The target is a YlxR family protein from Thermus, possibly a single domain of it, with the sequence MKHVPIRMCVACRRRRPKGELLRILLTADGFQLDPSGKLPGRGAYVCPDSPECWQEKKLRRFAGSRAKALSEALIALLGGMDGQSTHLPAG

The starting binder is a nanobody of 119 residues, numbered sequentially rather than by an antibody scheme: QVQLQESGGGLVQAGGSLRLSCAASGTISSIYFMGWYRQAPGKQREWVAGIISSGTTAYADFVKGRFTISRDNAKNTVFLQMNSLKPEDTAVYYCNRNSGGRPYGYGPWGKGTQVTVSS

Backbone model:
Amino acid sequence: MKHVPIRMCVACRRRRPKGELLRILLTADGFQLDPSGKLPGRGAYVCPDSPECWQEKKLRRFAGSRAKALSEALIALLGGMDGQSTHLPAG
Amino acid sequence: QVQLQESGGGLVQAGGSLRLSCAASGTISSIYFMGWYRQAPGKQREWVAGIISSGTTAYADFVKGRFTISRDNAKNTVFLQMNSLKPEDTAVYYCNRNSGGRPYGYGPWGKGTQVTVSS
Repeated sequence: MKHVPIRMCVACRRRRPKGELLRILLTADGFQLDPSGKLPGRGAYVCPDSPECWQEKKLRRFAGSRAKALSEALIALLGGMDGQSTHLPAG
Repeated sequence: QVQLQESGGGLVQAGGSLRLSCAASGTISSIYFMGWYRQAPGKQREWVAGIISSGTTAYADFVKGRFTISRDNAKNTVFLQMNSLKPEDTAVYYCNRNSGGRPYGYGPWGKGTQVTVSS
């Protein structure tokens, strides 16, 4: 019997299986994106498949003054992930 | 349904500039993410730059400082201003969007626009 941990996105507040979310660690003066989920510590989570969740405004309650930098980092990581792995389909 | 078409590519000398356009057939104001990507011969497609609807931008490390992504909702167009071009920037450039859905994905890829930078 499988147990699937559930977490909440800090931006849209939807509850989803933990494996469907991107883990974020806040630090004293920054943050660390944790796509592997293996870094130690208590993390927060964001939807990697919903770009509206990457907006600074939606991240401000969670990240405060770091929300803009977090938004930029999410765009870079998540916009780049699909482009890095996507094979160009035949025409 | 929004269709995207790339233009503005061409042949340019190293150090030169080009401005790419991504024209939409419909309103882009409801599209939360737009991105530029490129694919050189024999290589995998790679992300170049992205912009979200709030105006926040991000760039791949290799292009930051030389390229600028912008969007003009009135013209239904996203641009990529490319300055200080290098031969390694030679590629077909594509734009795309996150169209939503679950799991979400990109819309269909267009034909792209060829950028060739000669030394």

The site combines helical target residues, among them P51, W54, I75 and G79, with loop residues such as D49, Q55 and D82. The binder's F33, in CDR1, rests against target P51, W54 and G79. In CDR2, I52 meets target W54, Q55 and I75, while A58 lies against target E72, I75 and A76. Framework W47 also covers the target's I75 helix, and CDR3 reaches the loops. All structures and binding outcomes here are computed, and none has been tested by experiment.

Each candidate is made from, and compared with, the best design so far, called the parent sequence. Substituted residues always belong to the binder.

The first candidate combines S53Y and S54T in CDR2 with R102L in CDR3, and is predicted to disfavor binding strongly. Both serines only graze target Q55 in the parent, and R102 has no stable partner. The variant has no reliable docked structure, and such sparse original contacts do not explain why.

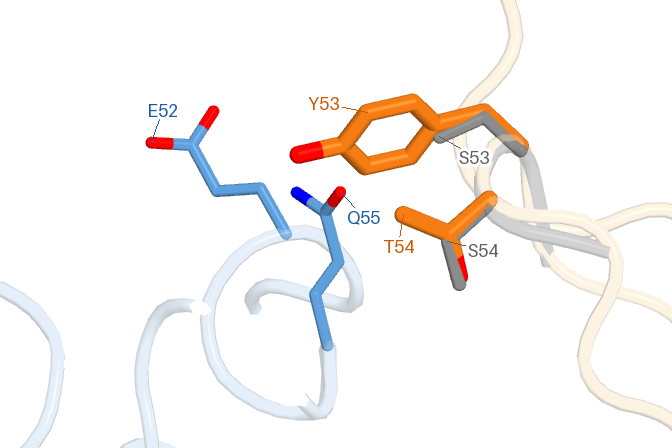
S53Y and S54T are overlaid on the parent's pose near target E52 and Q55, with old side chains gray, new ones orange and target residues blue. The close-ups each come from a single predicted structure, whose polar contacts are dashed; the description keeps to bonds found in a majority of the models.

With I52F, A58F and Y106F, the nanobody is expected to bind far less tightly than the parent sequence, and no dependable pose emerges. Two large rings replace CDR2 side chains that already fit against target I75, so crowding is plausible. In CDR3, Y106 lies against target D82 and hydrogen bonds to the backbone of target G79, a bond that phenylalanine's side chain cannot offer.

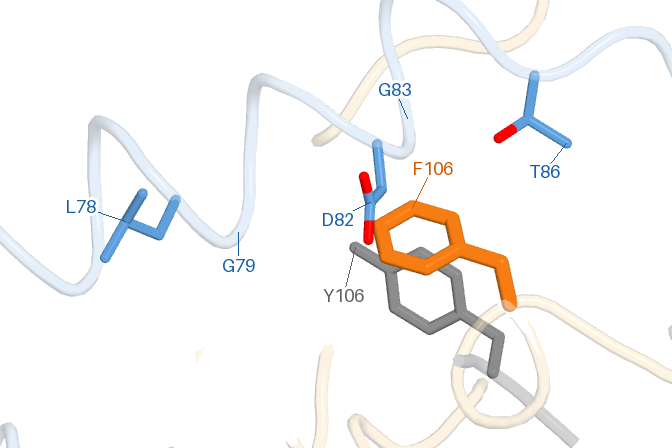
Y106F is overlaid on the parent's pose beside target G79, D82 and G83.

The I31K, T56N, S99Y variant engages the target more strongly in the model. N56 trades threonine's contact with target I75 for hydrogen bonds to target E56, including its backbone, a role suited to an amide that can both donate and accept. K31 and Y99, at previously unengaged positions, lightly touch the region around target P51. As the pose shifts, binder S30 gains a hydrogen bond to target E52, while Y32 and W47 give up some packing. The three substitutions share the credit, and this candidate becomes the parent sequence.

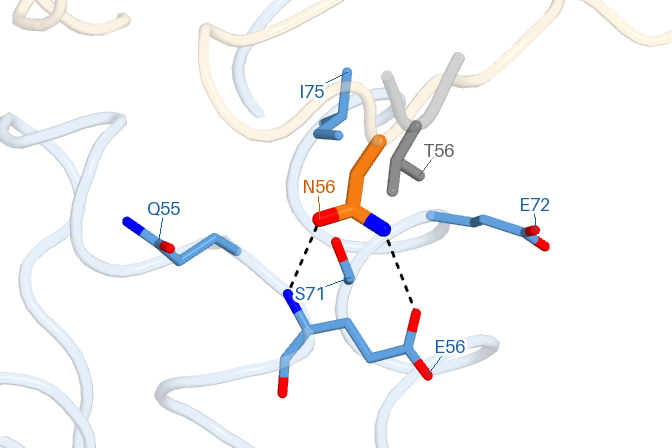
T56N is shown with target Q55, E56 and I75.

Under Y32M, I52D and Y106L, predicted binding is far worse, with no trustworthy pose. Y32 has little contact to lose, but D52 puts a charge where isoleucine covers target W54 and I75, and burying a carboxylate is generally costly. L106 also replaces a tyrosine now hydrogen bonded to the backbone of target M81.

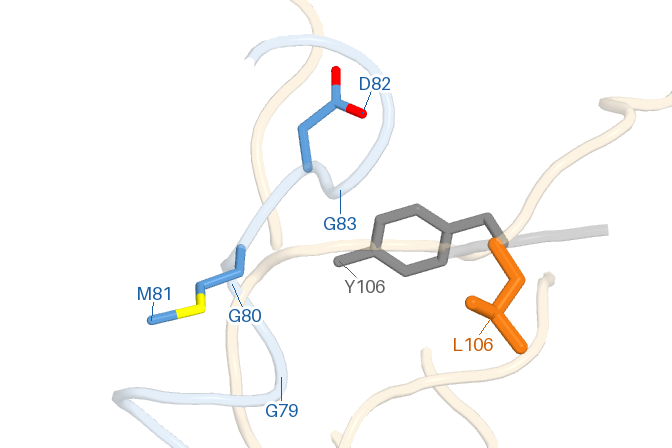
Y106L is overlaid on the parent's pose near target M81 and D82.

For A58I with P103S, the computed outcome is strongly negative, and the complex cannot be placed with confidence. The methyl group of A58 sits against target E72, I75 and A76, where a branched side chain may lack room. P103S simultaneously replaces a rigid CDR3 residue that rests on target H87.

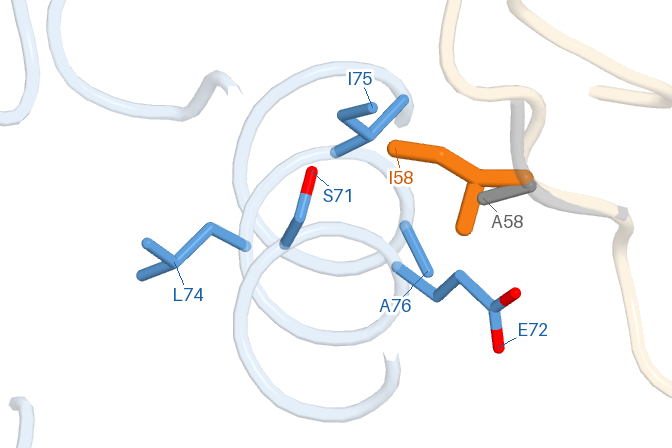
A58I is overlaid on the parent's pose against target E72, I75 and A76.

A candidate carrying N56T and Y106D retains about the parent's predicted affinity. T56 returns to target I75, giving up the bonds to target E56, and D106 loses tyrosine's contacts with target M81 and D82. The pose adjusts, and although S30 loses its bond to target E52, K31 settles against that residue and Y99 against target D49 and P51. These gains may offset the losses. Neither N56 nor Y106 appears indispensable, but the parent sequence is kept.

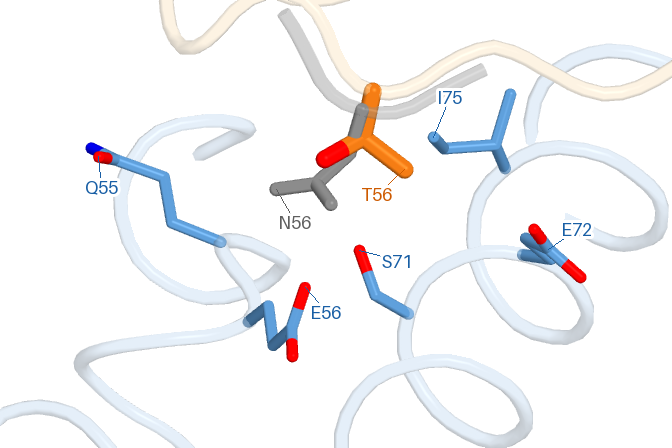
N56T is shown among target Q55, E56 and I75.

Together, F33W, Y99H and G100L are predicted to disfavor binding. In a shifted pose, W33 meets the same target residues as phenylalanine, P51, W54 and G79, so the larger ring finds no additional partner. H99 and L100 lose the light contacts that their predecessors make around target D49 and P51. This withdrawal of CDR3 may account for the decline.

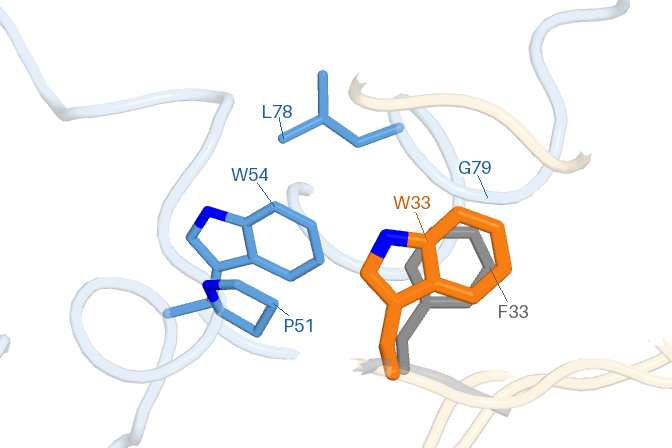
F33W is shown facing target P51, W54 and G79.

The G50V, I52Y candidate is expected to bind much less tightly and has no well-defined pose. G50, in CDR2, just brushes target I75, and I52 already occupies the space against target W54, Q55 and I75. Enlarging both probably holds the binder away from the helix.

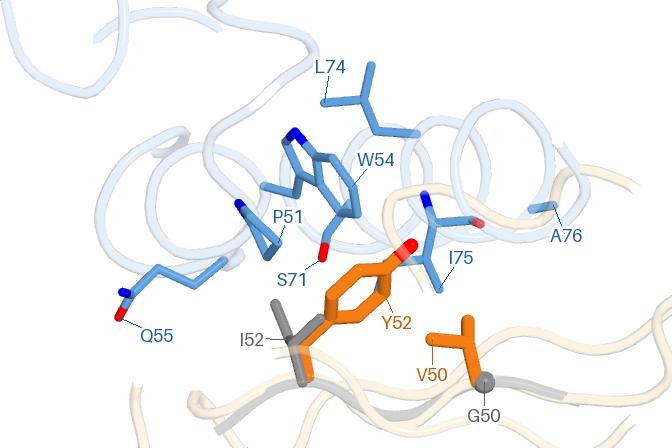
G50V and I52Y are overlaid on the parent's pose near target W54, Q55 and I75.

The F33L, A58V variant engages the target far more weakly in the calculation, which settles on no credible arrangement. Leucine preserves hydrophobicity but lacks the flat ring that lies against target P51 and W54. Valine adds two methyl groups where alanine already touches the I75 helix. Even conservative exchanges may spoil a close fit.

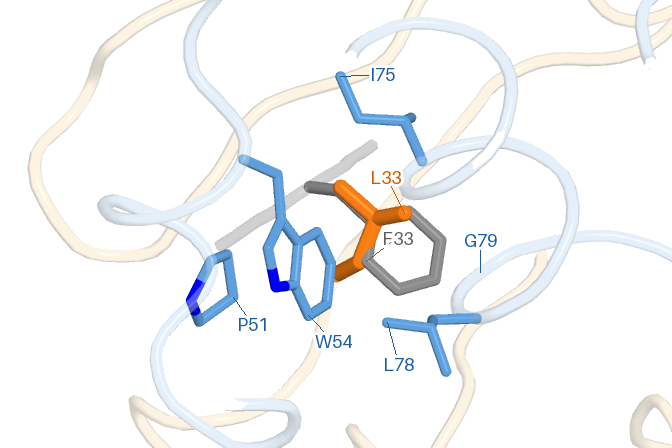
F33L is shown with target P51, W54 and G79.

Under F33M, A58R and G101M, modelled binding is far worse, and the pose is uncertain. The ring at 33 gives way to a flexible chain, and G101, which skims target P48 and L78 from CDR3, acquires bulk. Arginine at 58 could in principle pair with target E72, but it would first have to fit where alanine sits.

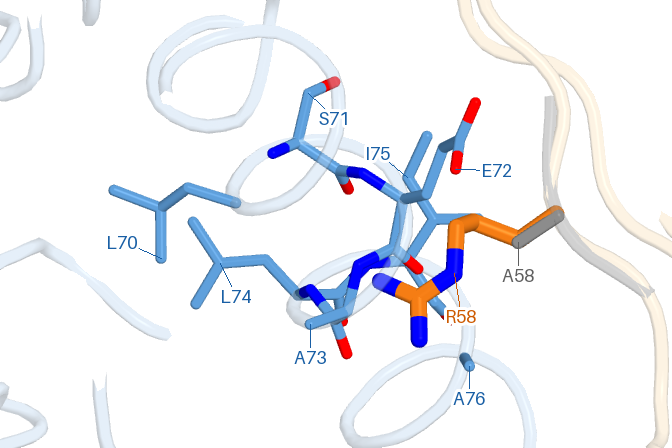
A58R is overlaid on the parent's pose along target E72, I75 and A76.

For G50R, G100I and R102S, the computed result is strongly negative, without a reliable complex. The original contacts are all light: G50 with target I75, G100 with the stretch around target P51, and R102 with target D49 and G83. Light contact need not mean spare room, however, and a long, charged arginine seems ill-suited to the space beside target I75.

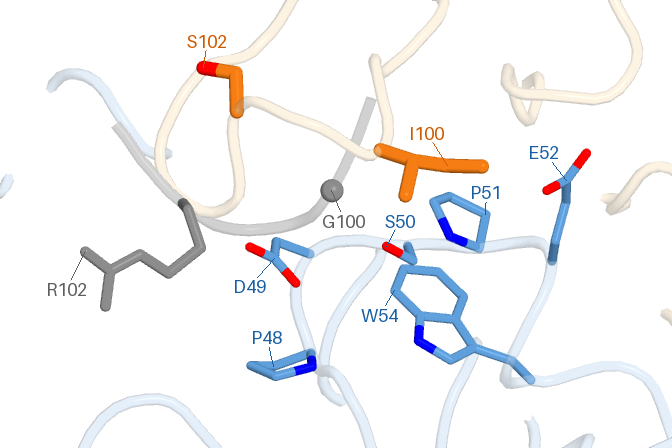
G100I and R102S are overlaid on the parent's pose near target P48, D49 and P51.

With F33Y and T57I, predicted affinity improves. Y33 keeps the aromatic contacts with target P51, W54 and G79, and I57, in CDR2, touches target E72 and I75 as lightly as threonine does. The pose shifts, bringing K31 against target E52 and I52 against target P51, at the cost of hydrogen bonds from S30 and N56 and the contact of A58 with target A76. The substituted residues' own contacts do not explain the gain, which may come from the reseating. Both are carried forward in the new parent sequence.

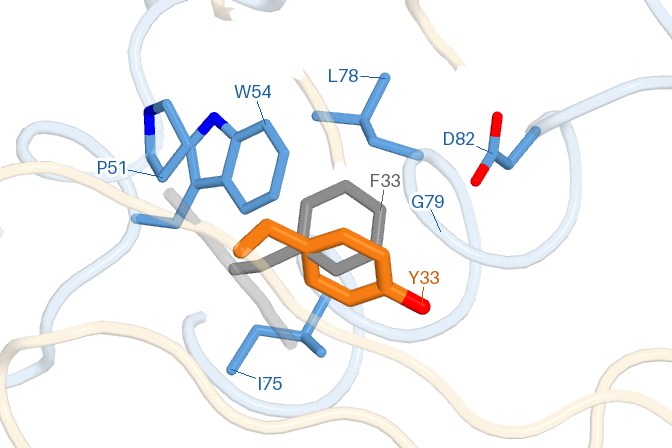
F33Y is shown with target P51, W54, I75 and G79.

The combination Y32F, G100W and G101I has a neutral influence on predicted binding. F32, like tyrosine, only grazes target P51. Both glycines lightly touch target D49 in the parent, but in the shifted pose I101 rests on it, while W100 reaches target P35, L78, M81 and L88 and forms a main-chain hydrogen bond with L78. CDR3 can apparently accommodate bulk here, yet the extra contact brings no net benefit, and the parent sequence stands.

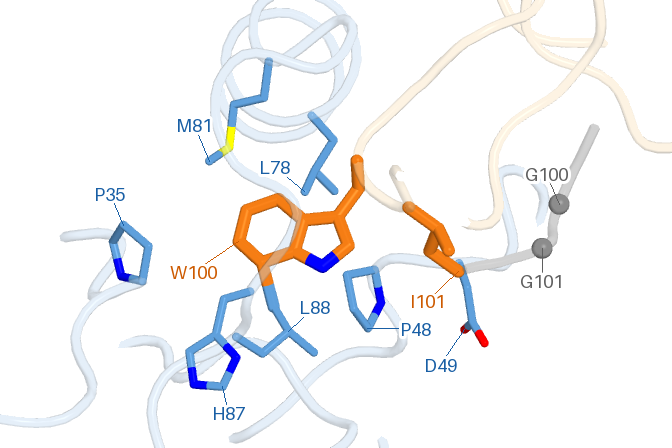
G100W and G101I are shown near target D49, L78 and M81, with the parent overlaid on the new pose.

A candidate with Y33M, G50I and N98I is expected to bind far less tightly, and its placement is unresolved. N98, in CDR3, has no steady partner in the parent. The likelier causes are removal of the ring from target P51 and W54 and addition of a branched side chain beside target I75.

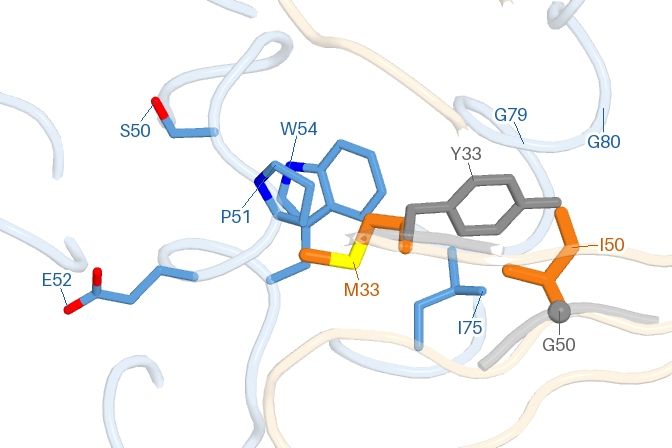
Y33M and G50I are overlaid on the parent's pose near target P51, W54 and I75.

The I52T, N98H, G105Y variant engages the target much more weakly in the model. As the pose moves, the smaller, more polar T52 keeps only target I75, losing P51, W54 and Q55. From previously unengaged CDR3 positions, H98 meets target D49 and P51 and Y105 brushes target S85, while S54 gains a hydrogen bond to target Q55. These additions apparently cannot replace isoleucine's central packing.

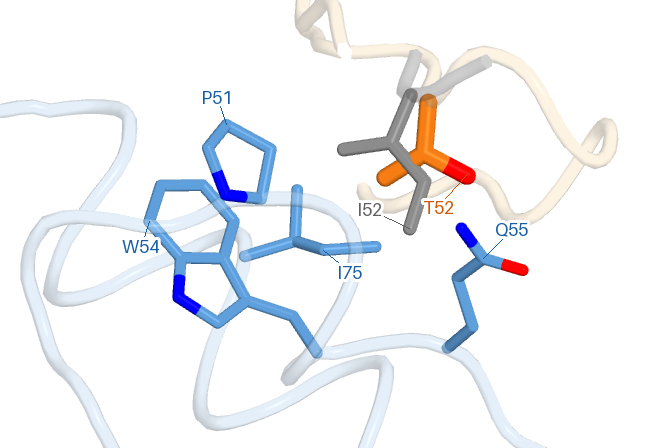
I52T is shown with target P51, W54, Q55 and I75.

Under S54D and A58R, predicted binding is far worse, with no convincing pose. Aspartate introduces a charge where serine lies against target Q55, and arginine replaces the small side chain against target E72 and I75. The result is consistent with a size limit at 58, although S54D may contribute.

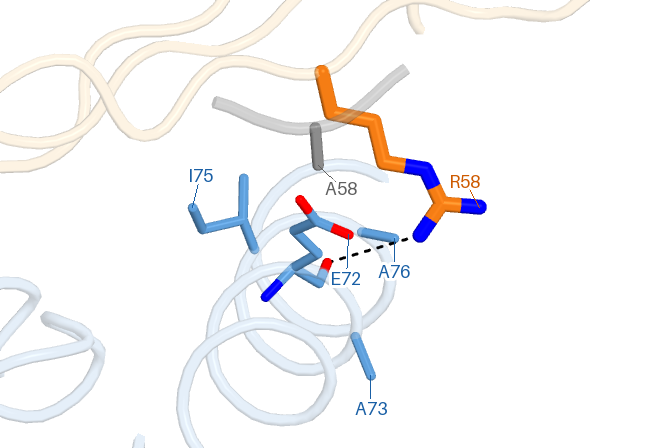
A58R is shown beside target E72, I75 and A76.

For K31S, Y106D and G107N, the computed outcome is positive. S31 keeps lysine's contact with target E52 and adds a hydrogen bond to its backbone, which suggests that a short polar group serves well even beside an acidic residue. In the adjusted pose, D106 leaves target D82 and only brushes G83, and position 107 remains without a steady partner. The new bond is a plausible contributor, though its effect is not isolated. All three substitutions enter the parent sequence.

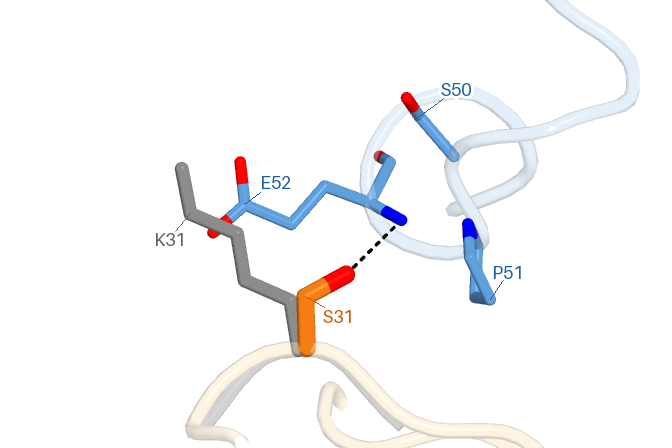
K31S is shown next to target S50, P51 and E52.

With Y33S, G100S and R102T, predicted affinity is greatly diminished. Y33 spans target P51, W54, I75 and G79, whereas serine reaches only P51. S100 loses the main-chain hydrogen bond that glycine now makes to target L78, and T102 loses arginine's light contacts. The pose shifts, and the bonds from S31 and Y99 to the target backbone disappear, suggesting that these peripheral bonds depend on a well-seated center.

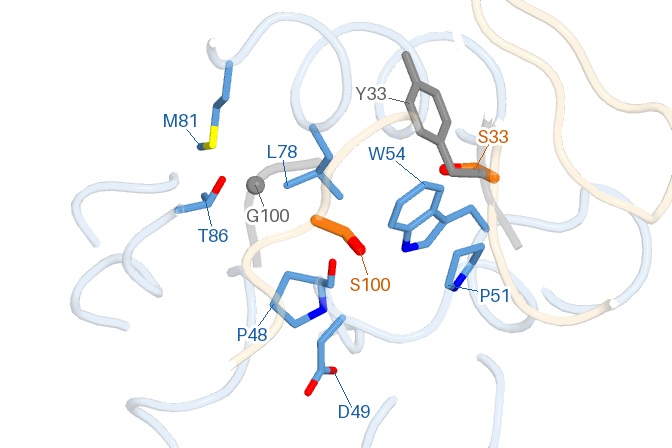
Y33S and G100S are shown with target P51, W54 and L78.

The best design therefore carries I31S, F33Y, T56N, T57I, S99Y, Y106D and G107N relative to the start. It is predicted to bind far better than the starting nanobody, through a confidently modelled interface, and its sequence is QVQLQESGGGLVQAGGSLRLSCAASGTISSSYYMGWYRQAPGKQREWVAGIISSGNIAYADFVKGRFTISRDNAKNTVFLQMNSLKPEDTAVYYCNRNYGGRPYGDNPWGKGTQVTVSS

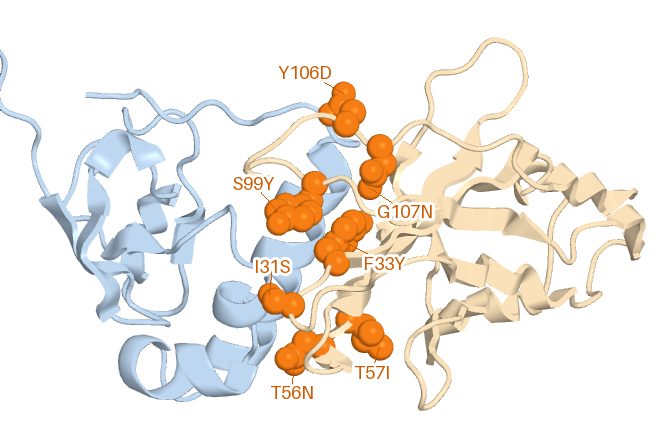
The final complex has the target in pale blue, the binder in pale orange and the side chains that differ from the start as orange spheres.

For this target, the predictions favor a closely fitted hydrophobic center. Binder position 33 is best served by tyrosine or phenylalanine against target P51, W54 and G79, and position 52 by isoleucine reaching across to target I75. Small G50 and A58 appear to let the I75 helix approach, with framework W47 covering target A76, G79 and G80.

Around this center, the predictions favor uncharged hydrogen bonds to the target backbone: binder S31 to E52, N56 to E56, Y99 to D49, G100 to L78 and framework Y37 to G79. Y99 also lies against target P51 and W54, and binder Y37 and W109 meet target D82. Positions 56, 100, 101 and 106 allow some variation.

The changes to avoid are removing the ring at 33, replacing I52 with an aromatic or polar residue, and enlarging 50 or 58. Every candidate that does one of these is predicted to bind far worse. So is every candidate that replaces R102, though its contacts offer little explanation. Because the substitutions always come in groups, these preferences are inferences from recurring patterns.